# Fitting an antibody to a C2 domain

The surface this binder covers is a stretch of beta strands and their neighbouring loops, where aromatic side chains lie among acidic and basic ones. It belongs to a C2 domain of Multiple C2 domain and transmembrane region protein 6 from Arabidopsis thaliana, and the binder is an antibody Fv.

Target sequence: MNKLVVEIVDASDLMPKDGQGSASPFVEVEFDEQRQRTQTRFKDLNPQWNEKLVFNVGDLKRLNNKTVDVTVYDDRRDNQPGKFLGRVKIAGAVVPLSESESGVQRYPLDK

Starting design: VH: QITLKESGPTLVKPTQTLTLTCTFSGFSLDIPYDNVSWIRQPPGKALEWLALIKSSDKKHNNPSLKSRLTVTKDTSKNQVVLTMTNMDPVDTATYYCARTDKSGSLDYWGQGTLVTVSS VL: DIQMTQSPSSLSTSVGDRVTITCRASQGVLNSLAWYQQKPGKAPKLLIYEASNLQSGVASRFSGSGSGTDFTFTISSLQPEDVATYFCQQPQWYPQTFGQGTKLEIK

Folding the sequences together gives this model.
């Protein structure tokens, strides 16, 4: 069975929320009706996770029609707004098909 | 204080369309990872997850129900609407809406509404 | 779809006893596993999230452990108000799925 491995290395310069000056980020990744999340990095605007999230890929041909949806959230258990820190969508068509072709890439977060 | 409440018909005839509204308070679907799910439970049976709608309007539906399910939201009214077509007696169940938290768990539930499908 | 299998399907025991319920996922779910209590005529109540974290306001006699495919839910000392049906749930894979439930009764 084919696997998609998404390694969530780090983020930097995350925007703190008004009144607190910090955030406790985690990352949610959705791919092909599958979701996983990283652990939360407590009060860290430049978090390092170094976590590999592994997803099942059915047919490699269908990967081209899929996206890898990456969202960064602030882990707060209150009901206040501002838990969204940013997102990026990565097209399946640009995903490397082998580990030897893979590399670390930095993406700007969309608001 | 977070609350959710299901409203809609309690009796539906076979082949009709069921429309249920979840009205909630104490949170908003403007907040990205506070999502709303629909779950049902036939009398005396296990819970079945039906659908989820996110603040981004991304939706996930149970594929066992195929195109029978539609979920929409009205953020200004704090409402989520479930529509389920071609009802059958096997769809008789208590229908719940619930908030989905960051872990994917259902941390607040409505009281549920029993929908009976019979002629 | 991920099958969630609970054991036992029913259980009758005495007040003060330790209760153990297991849940097995047909595929790995990491720590993404929740436990719910449902009393007759009521909606389920979340007890444990992410395998081992106690939800706010839940009594400390409830606990959870496990990861991957094998999970355990424990009541350290059964109380009369704990008579209910207990469900596990995995939210990592869509469709999200629940265990069939374990009915807990007092002798």
């Amino acid at each position: 069975m084919n696997k998609l491995v998404v390694e969530i290395v780090d983020a930097s310069d995350l925007m703190p929320k008004d009144g607190q000056g910090s955030a406790s980020p985690f990352v949610e990744v959705e791919f092909d009706e599958q979701r996983q999340r990283t652990q939360t990095r407590f009060k860290d605007l430049n978090p390092q996770w170094n976590e590999k999230l592994v997803f099942n890929v059915g047919d490699l041909k269908r990967l081209n029609n899929k996206t890898v949806d990456v969202t960064v959230y602030d882990d707060r258990r209150d009901n206040q707004p501002g838990k969204f820190l940013g997102r990026v969508k990565i097209a399946g068509a640009v995903v490397p098909l082998s580990e030897s072709e893979s590399g670390v890439q930095r993406y700007p977060l969309d608001k | 204080q977070i609350t959710l409440k299901e409203s809609g018909p309690t009796l539906v005839k076979p082949t009709q369309t069921l429309t249920l509204t979840c009205t909630f308070s104490g949170f908003s679907l403007d907040i990205p990872y506070d999502n709303v799910s629909w779950i049902r439970q036939p009398p005396g049976k296990a819970l079945e997850w039906l659908a989820l709608i996110k603040s981004s309007d991304k939706k996930h539906n149970n594929p066992s129900l195929k195109s029978r399910l539609t979920v929409t939201k009205d953020t200004s009214k704090n409402q989520v609407v479930l529509t389920m077509t071609n009802m059958d007696p096997v769809d008789t169940a208590t229908y719940y809406c619930a908030r989905t938290d960051k872990s994917g768990s259902l941390d607040y539930w409505g009281q549920g509404t029993l929908v009976t499908v019979s002629s | 779809d991920i099958q969630m299998t609970q054991s036992p399907s029913s259980l009758s025991t005495s007040v003060g006893d330790r209760v153990t319920i297991t849940c097995r996922a047909s595929q790995g779910v990491l720590n993404s596993l929740a436990w719910y209590q449902q009393k007759p005529g009521k909606a389920p109540k979340l007890l444990i999230y992410e395998a081992s974290n106690l939800q706010s306001g839940v009594a400390s006699r409830f606990s959870g452990s496990g990861s991957g495919t094998d999970f355990t839910f424990t009541i350290s000392s059964l109380q009369p108000e704990d008579v209910a049906t207990y469900f596990c749930q995995q939210p990592q894979w869509y469709p999200q799925t629940f265990g069939q439930g374990t009915k807990l009764e007092i002798k």

Every structure and outcome here comes from prediction, not measurement. Each trial is compared with the parent, the best design so far. Binder residues are marked heavy or light, and all others are the target's. Numbering is sequential along each chain, not by an antibody scheme.

## The CDR-H1 and CDR-L3 loops

Problem 1. Heavy P32, in CDR-H1, rests against the target's Y73 and F84. What does the swap heavy P32N do?

Solution. It is predicted to stabilize the complex greatly, and this design becomes the parent. The asparagine lies against K83 instead. That contact hardly explains so large a gain; removing proline's backbone constraint may let the loop settle better.

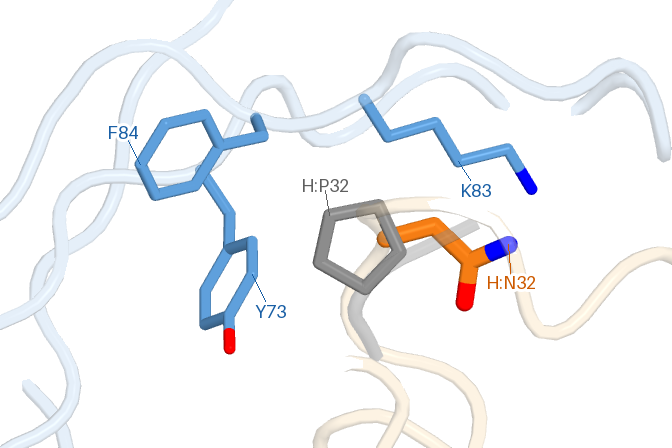
Heavy P32N near target Y73, K83 and F84, with the old side chain gray, the new one orange and target residues blue. The close-ups each come from a single predicted structure, whose polar contacts are dashed; a bond that most other predictions lack is treated as absent in the text.

Problem 2. In CDR-L3, light P91 grazes R35, while light W93 packs against Q34 and N56. What follows from light P91S with light W93Y?

Solution. The pair is predicted to stabilize the complex, and both swaps are kept. The tyrosine holds Q34 and hydrogen-bonds to N56. The new serine still only grazes R35, but heavy S103 gains a backbone hydrogen bond to that arginine. Either swap could be responsible.

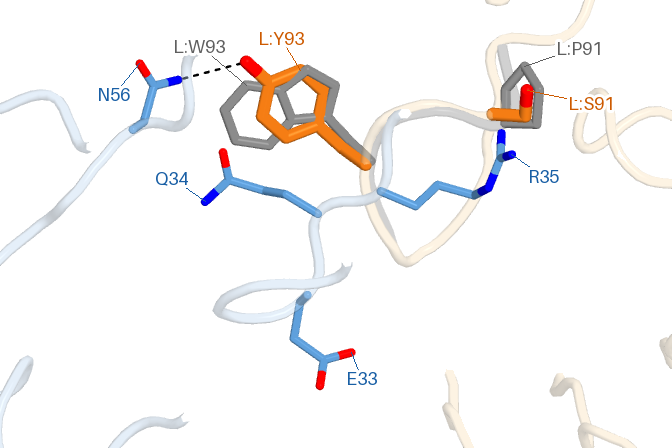
Light W93Y and light P91S with target E33, Q34, R35 and N56.

## Around the target's F26 and Y73

Problem 3. Heavy K102, in CDR-H3, packs against F26, R37 and D75, forms a salt bridge with D75 and makes a backbone hydrogen bond to R35. How does heavy K102P fare?

Solution. Proline is predicted to destabilize the complex, so the parent stays. The F26 contact and R35 bond survive, but the R37 and D75 contacts go, and heavy Y33 loses its bond to the R76 backbone. Proline is probably too short to cover this patch.

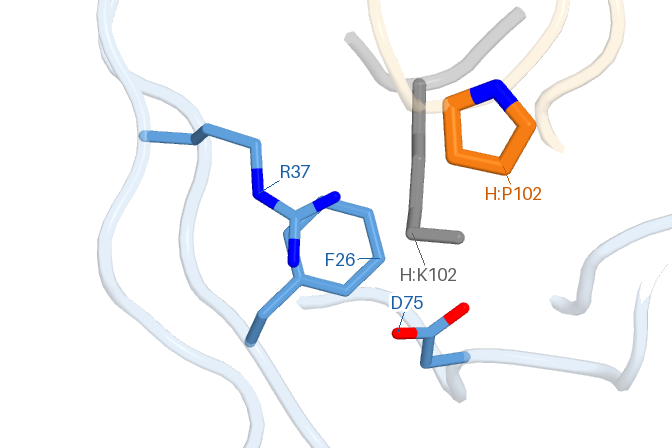
Heavy K102P with target F26, R37 and D75.

Problem 4. Heavy I31 lies against F84, and heavy K102 retains the contacts just described. What happens with heavy I31E and heavy K102F?

Solution. Together they are predicted to stabilize the complex, and both enter the parent. Heavy E31 bonds backbone to backbone with G82, K83 and F84. Heavy F102 gives up the salt bridge, keeps the R35 bond and packs against F26, R37 and R77. A neutral ring plausibly suits these arginines better than lysine does, though the trial cannot divide the credit.

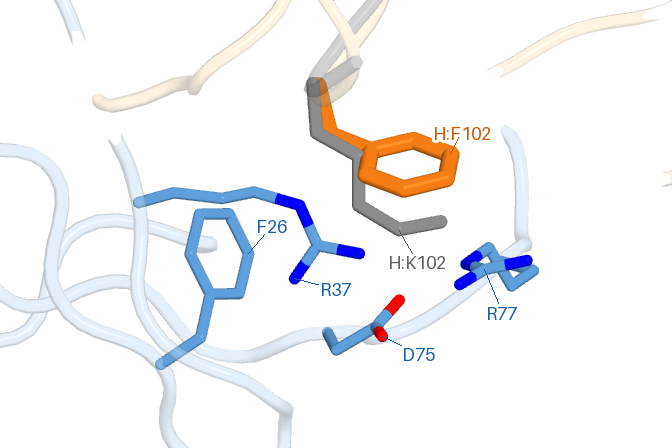
Heavy K102F with target F26, R37, D75 and R77.

Problem 5. Heavy Y33 nestles against F26, Y73 and K83 and hydrogen-bonds to the R76 backbone. Light Q92 touches Q36 and pairs its backbone with that of R35. What of heavy Y33D with light Q92Y?

Solution. This combination is predicted to destabilize the complex severely and is dropped. The aspartate touches only Y73, and heavy E31 loses its backbone bonds. Since light Y92 keeps the old contacts and adds a hydrogen bond to Q36, the missing heavy-chain ring is the likelier cause.

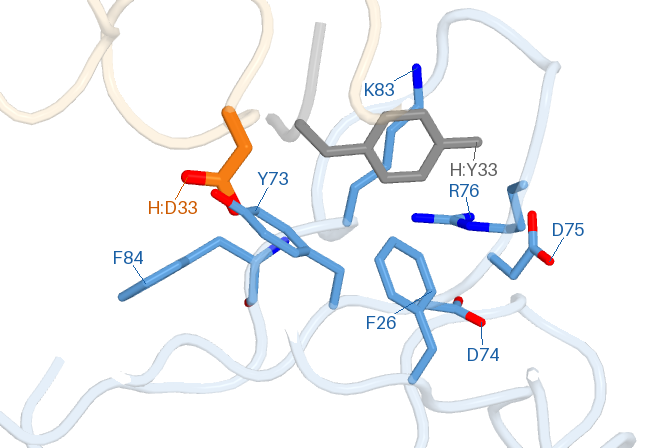
Heavy Y33D with target F26, Y73, R76 and K83.

Problem 6. Heavy F102 sits against F26, R37 and R77. What does adding a hydroxyl, through heavy F102Y, change?

Solution. The swap is predicted to destabilize the complex, and phenylalanine remains. Tyrosine reaches D75 and hydrogen-bonds to R77, which also gains a salt bridge with heavy D101. However, heavy E31 loses its bonds to G82 and K83, so the local gains may come at the cost of fit elsewhere.

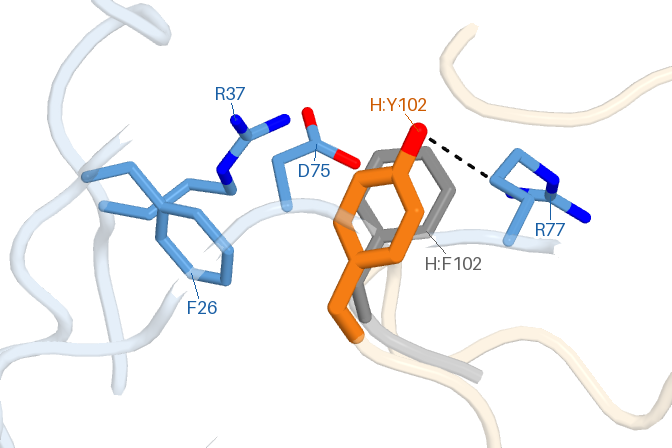
Heavy F102Y with target F26, R37, D75 and R77.

## The strand from R35 to R37

Problem 7. Heavy D101 has no lasting target contact, while light Q92 meets R35 and Q36. What do heavy D101S and light Q92V do?

Solution. They are predicted to destabilize the complex, and neither is kept. Valine preserves the backbone bond with R35 but loses Q36, perhaps for lack of reach. Heavy E31 again releases G82 and K83. Either swap may contribute.

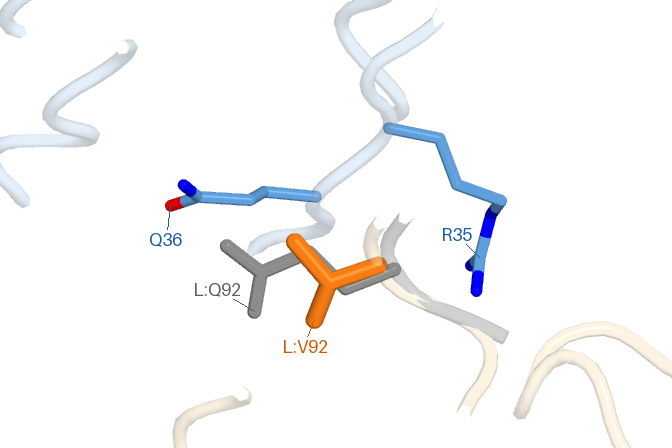
Light Q92V with target R35 and Q36.

Problem 8. Heavy F102 spans F26, R37 and R77, and light Y49, in the framework, brushes R77. How does heavy F102W with light Y49N compare?

Solution. The parent stands, as the pair is predicted to destabilize the complex. Tryptophan keeps R37 and the R35 bond but leaves F26 and R77, while the asparagine makes no lasting contact. Light E50 also loses its salt bridge with R37. The larger ring may fit poorly, though it is not tested alone.

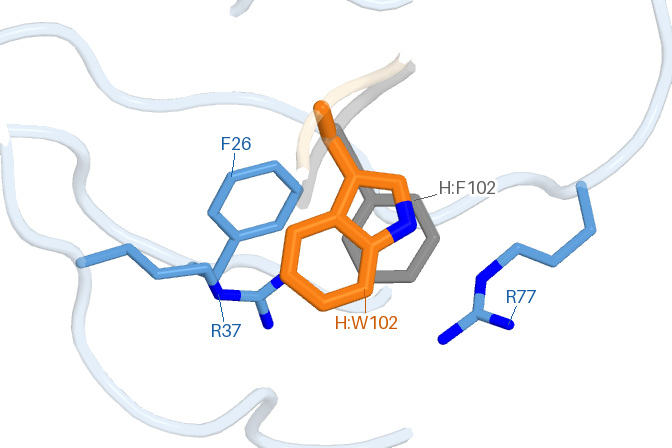
Heavy F102W with target F26, R37 and R77.

Problem 9. Heavy G26, in CDR-H1, skims N79, and light L30, in CDR-L1, leans on Q36. What comes of heavy G26E with light L30I?

Solution. Predicted stability is about the same, and the parent is retained. Both new residues repeat the old contacts, which suggests some tolerance at these positions.

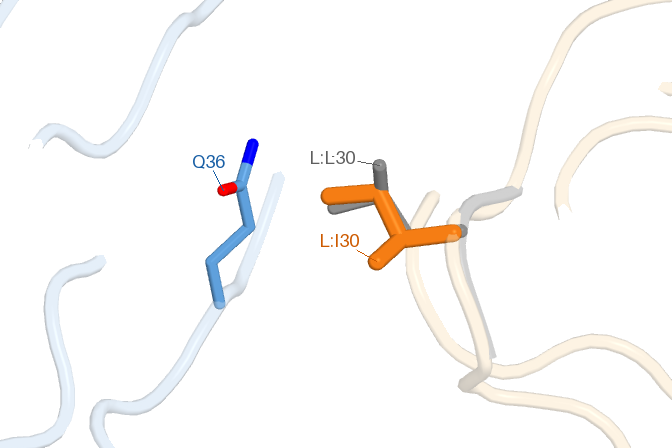
Light L30I with target Q36.

## The P81 to F84 loop and the patch around E33

Problem 10. Heavy E31 bonds with the backbone of G82, K83 and F84, whereas light Q96, in CDR-L3, has no steady partner. What about heavy E31I with light Q96F?

Solution. These swaps are predicted to destabilize the complex and are set aside. The phenylalanine reaches R35, but isoleucine only brushes P81, G82 and K83, and heavy Y33 loses R76 and K83. A beta-branched residue may hinder the backbone pairing, although the light swap could also matter.

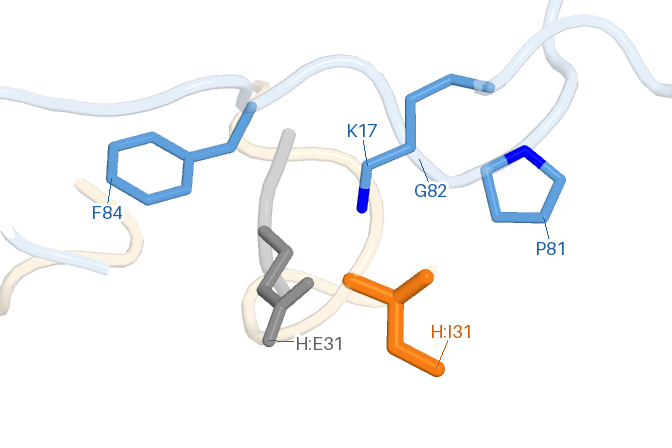
Heavy E31I with target K17, P81, G82 and F84.

Problem 11. Heavy H60, in CDR-H2, hydrogen-bonds to E30 and E33. Light Y93 touches Q34 and bonds to N56. What results from heavy H60K with light Y93R?

Solution. The pair is predicted to destabilize the complex sharply and is discarded. Lysine forms a salt bridge with E33 but loses E30, and arginine keeps Q34 but loses N56. Heavy E31 also sheds bonds. Added positive charge apparently cannot replace well-placed hydrogen bonds, though each swap's share is unknown.

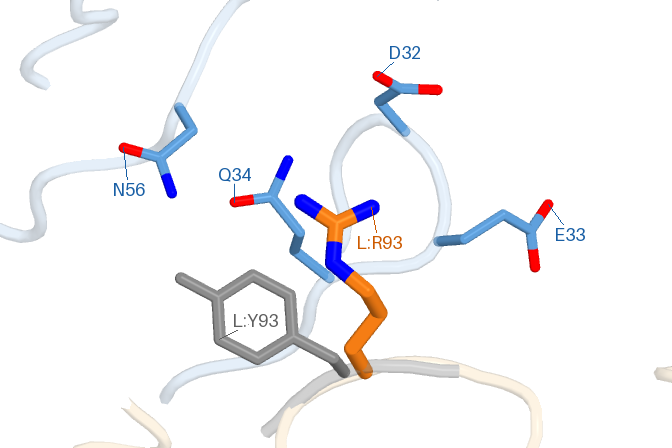
Light Y93R with target D32, E33, Q34 and N56.

Problem 12. Heavy D30 lightly touches P81 and G82, and heavy S56, in CDR-H2, just reaches R87. What do heavy D30Y and heavy S56D bring?

Solution. They are predicted to leave stability essentially unchanged and are not adopted. Tyrosine packs against P81, and aspartate forms a salt bridge with R87. These contacts may only repay the cost of displacing water.

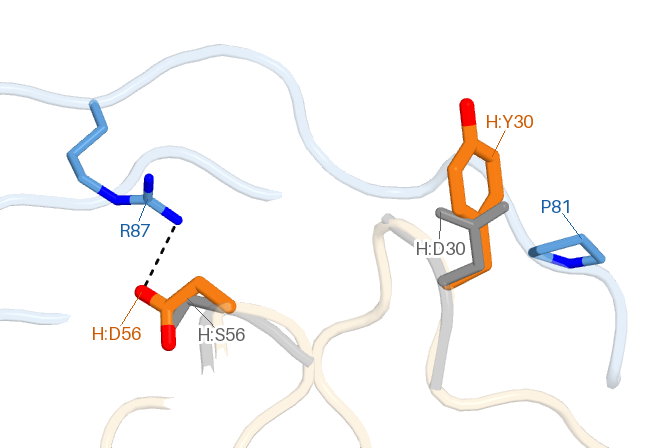
Heavy D30Y and heavy S56D with target P81 and R87.

Problem 13. Light Y93 rests on Q34 and hydrogen-bonds to N56. What happens when light Y93F removes its hydroxyl?

Solution. Little changes in predicted stability, so tyrosine stays. Phenylalanine keeps the Q34 packing without the N56 bond, suggesting that this bond contributes little, and that its loss is unlikely to explain trial 11.

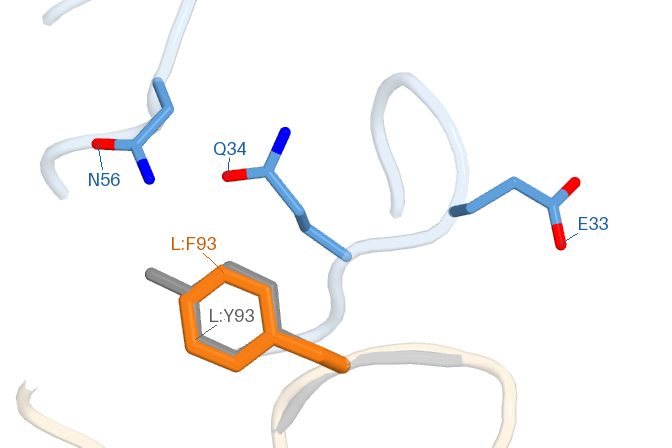
Light Y93F with target E33, Q34 and N56.

Problem 14. Heavy E31 pairs with the backbone of G82, K83 and F84. What does reversing its charge with heavy E31R do?

Solution. The complex is predicted to be about as stable as before, and glutamate is retained. Arginine keeps the backbone bonds with K83 and F84, loses G82 and packs against F84. Charge seems secondary where the main chain does the bonding.

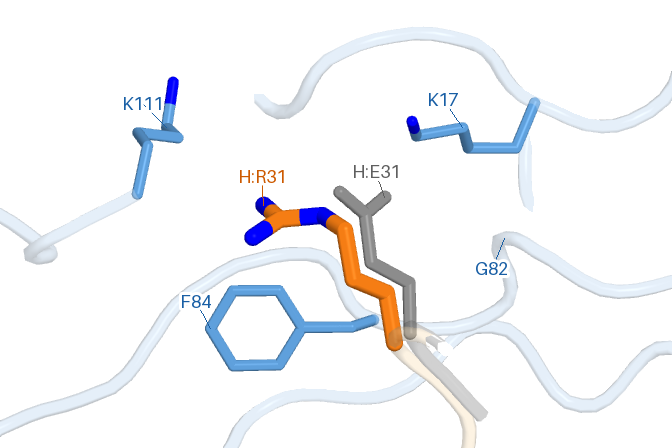
Heavy E31R with target K17, G82, F84 and K111.

Problem 15. Light Y94 packs against E30, E33 and R35, hydrogen-bonds to E30 and pairs with the E33 backbone. How does light Y94Q fare?

Solution. This single swap is predicted to destabilize the complex greatly and is not kept. Glutamine retains only the packing on E33. It probably cannot match a rigid ring that both covers the patch and holds a hydroxyl toward E30.

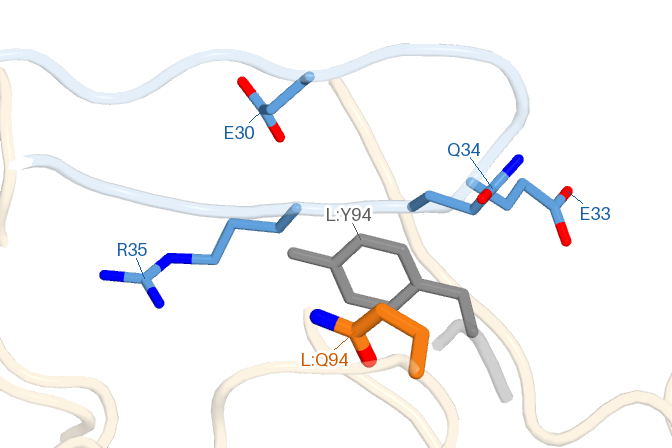
Light Y94Q with target E30, E33, Q34 and R35.

Problem 16. In this parent, heavy N32 only brushes Y73, Q80, P81, K83 and F84, while light Y93 meets Q34 and N56. What follows from heavy N32Y with light Y93L?

Solution. The two are predicted to destabilize the complex, leaving the parent in place. Heavy Y32 bonds to the backbone of N79 and Q80 and packs against Q80 and P81. Leucine touches E33 and Q34, but light Q92 loses its packing on Q36 and light Y94 its packing on E30. Disturbance of CDR-L3 may outweigh the new contacts, though neither swap is isolated.

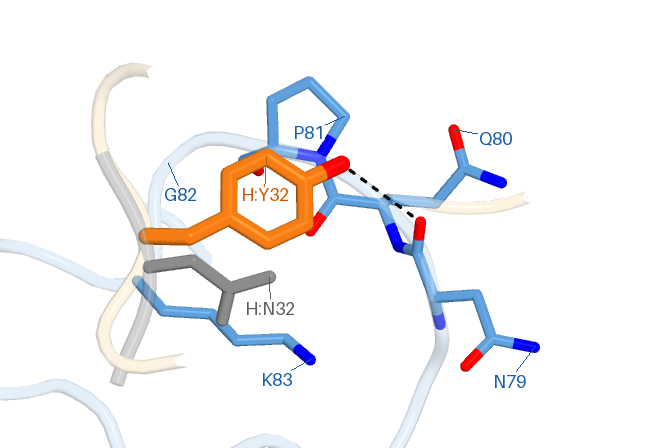
Heavy N32Y with target N79, Q80, P81, G82 and K83.

## The whole interface

The best design comes from trial 4 and carries heavy I31E, heavy P32N, heavy K102F, light P91S and light W93Y. Together, these swaps are predicted to stabilize the complex greatly relative to the start, with a confidently modelled interface.

Final design: VH: QITLKESGPTLVKPTQTLTLTCTFSGFSLDENYDNVSWIRQPPGKALEWLALIKSSDKKHNNPSLKSRLTVTKDTSKNQVVLTMTNMDPVDTATYYCARTDFSGSLDYWGQGTLVTVSS VL: DIQMTQSPSSLSTSVGDRVTITCRASQGVLNSLAWYQQKPGKAPKLLIYEASNLQSGVASRFSGSGSGTDFTFTISSLQPEDVATYFCQQSQYYPQTFGQGTKLEIK

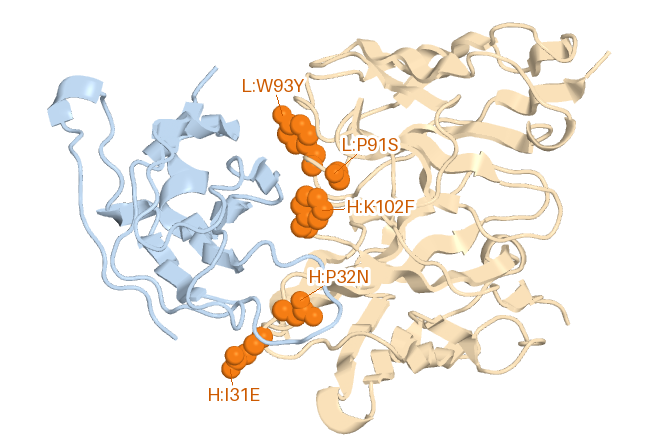
The final complex, with the target pale blue, the binder pale orange and side chains that differ from the start as orange spheres.

What, then, does this target want? The predictions favor aromatic rings at the main contacts: tyrosine at light 94 against E30, E33 and R35, phenylalanine at heavy 102 against F26, R37 and R77, and probably tyrosine at heavy 33 against F26, Y73 and K83. They prefer asparagine to proline at heavy 32, accept glutamate or arginine at heavy 31, where the backbone does the bonding, and allow tyrosine or phenylalanine at light 93.

Around these, the model places complementary charges that no trial swaps: heavy K54 and heavy K58 by the acidic E28, E30 and D69, heavy D34 by K83, and light E50 by R37.

The predictions argue against glutamine at light 94 and against proline or tyrosine at heavy 102. Less directly, paired swaps caution against tryptophan at heavy 102, aspartate at heavy 33, isoleucine at heavy 31, lysine at heavy 60 and losing the ring at light 93. An added contact is no guarantee of a predicted gain, especially when existing packing or backbone bonds give way.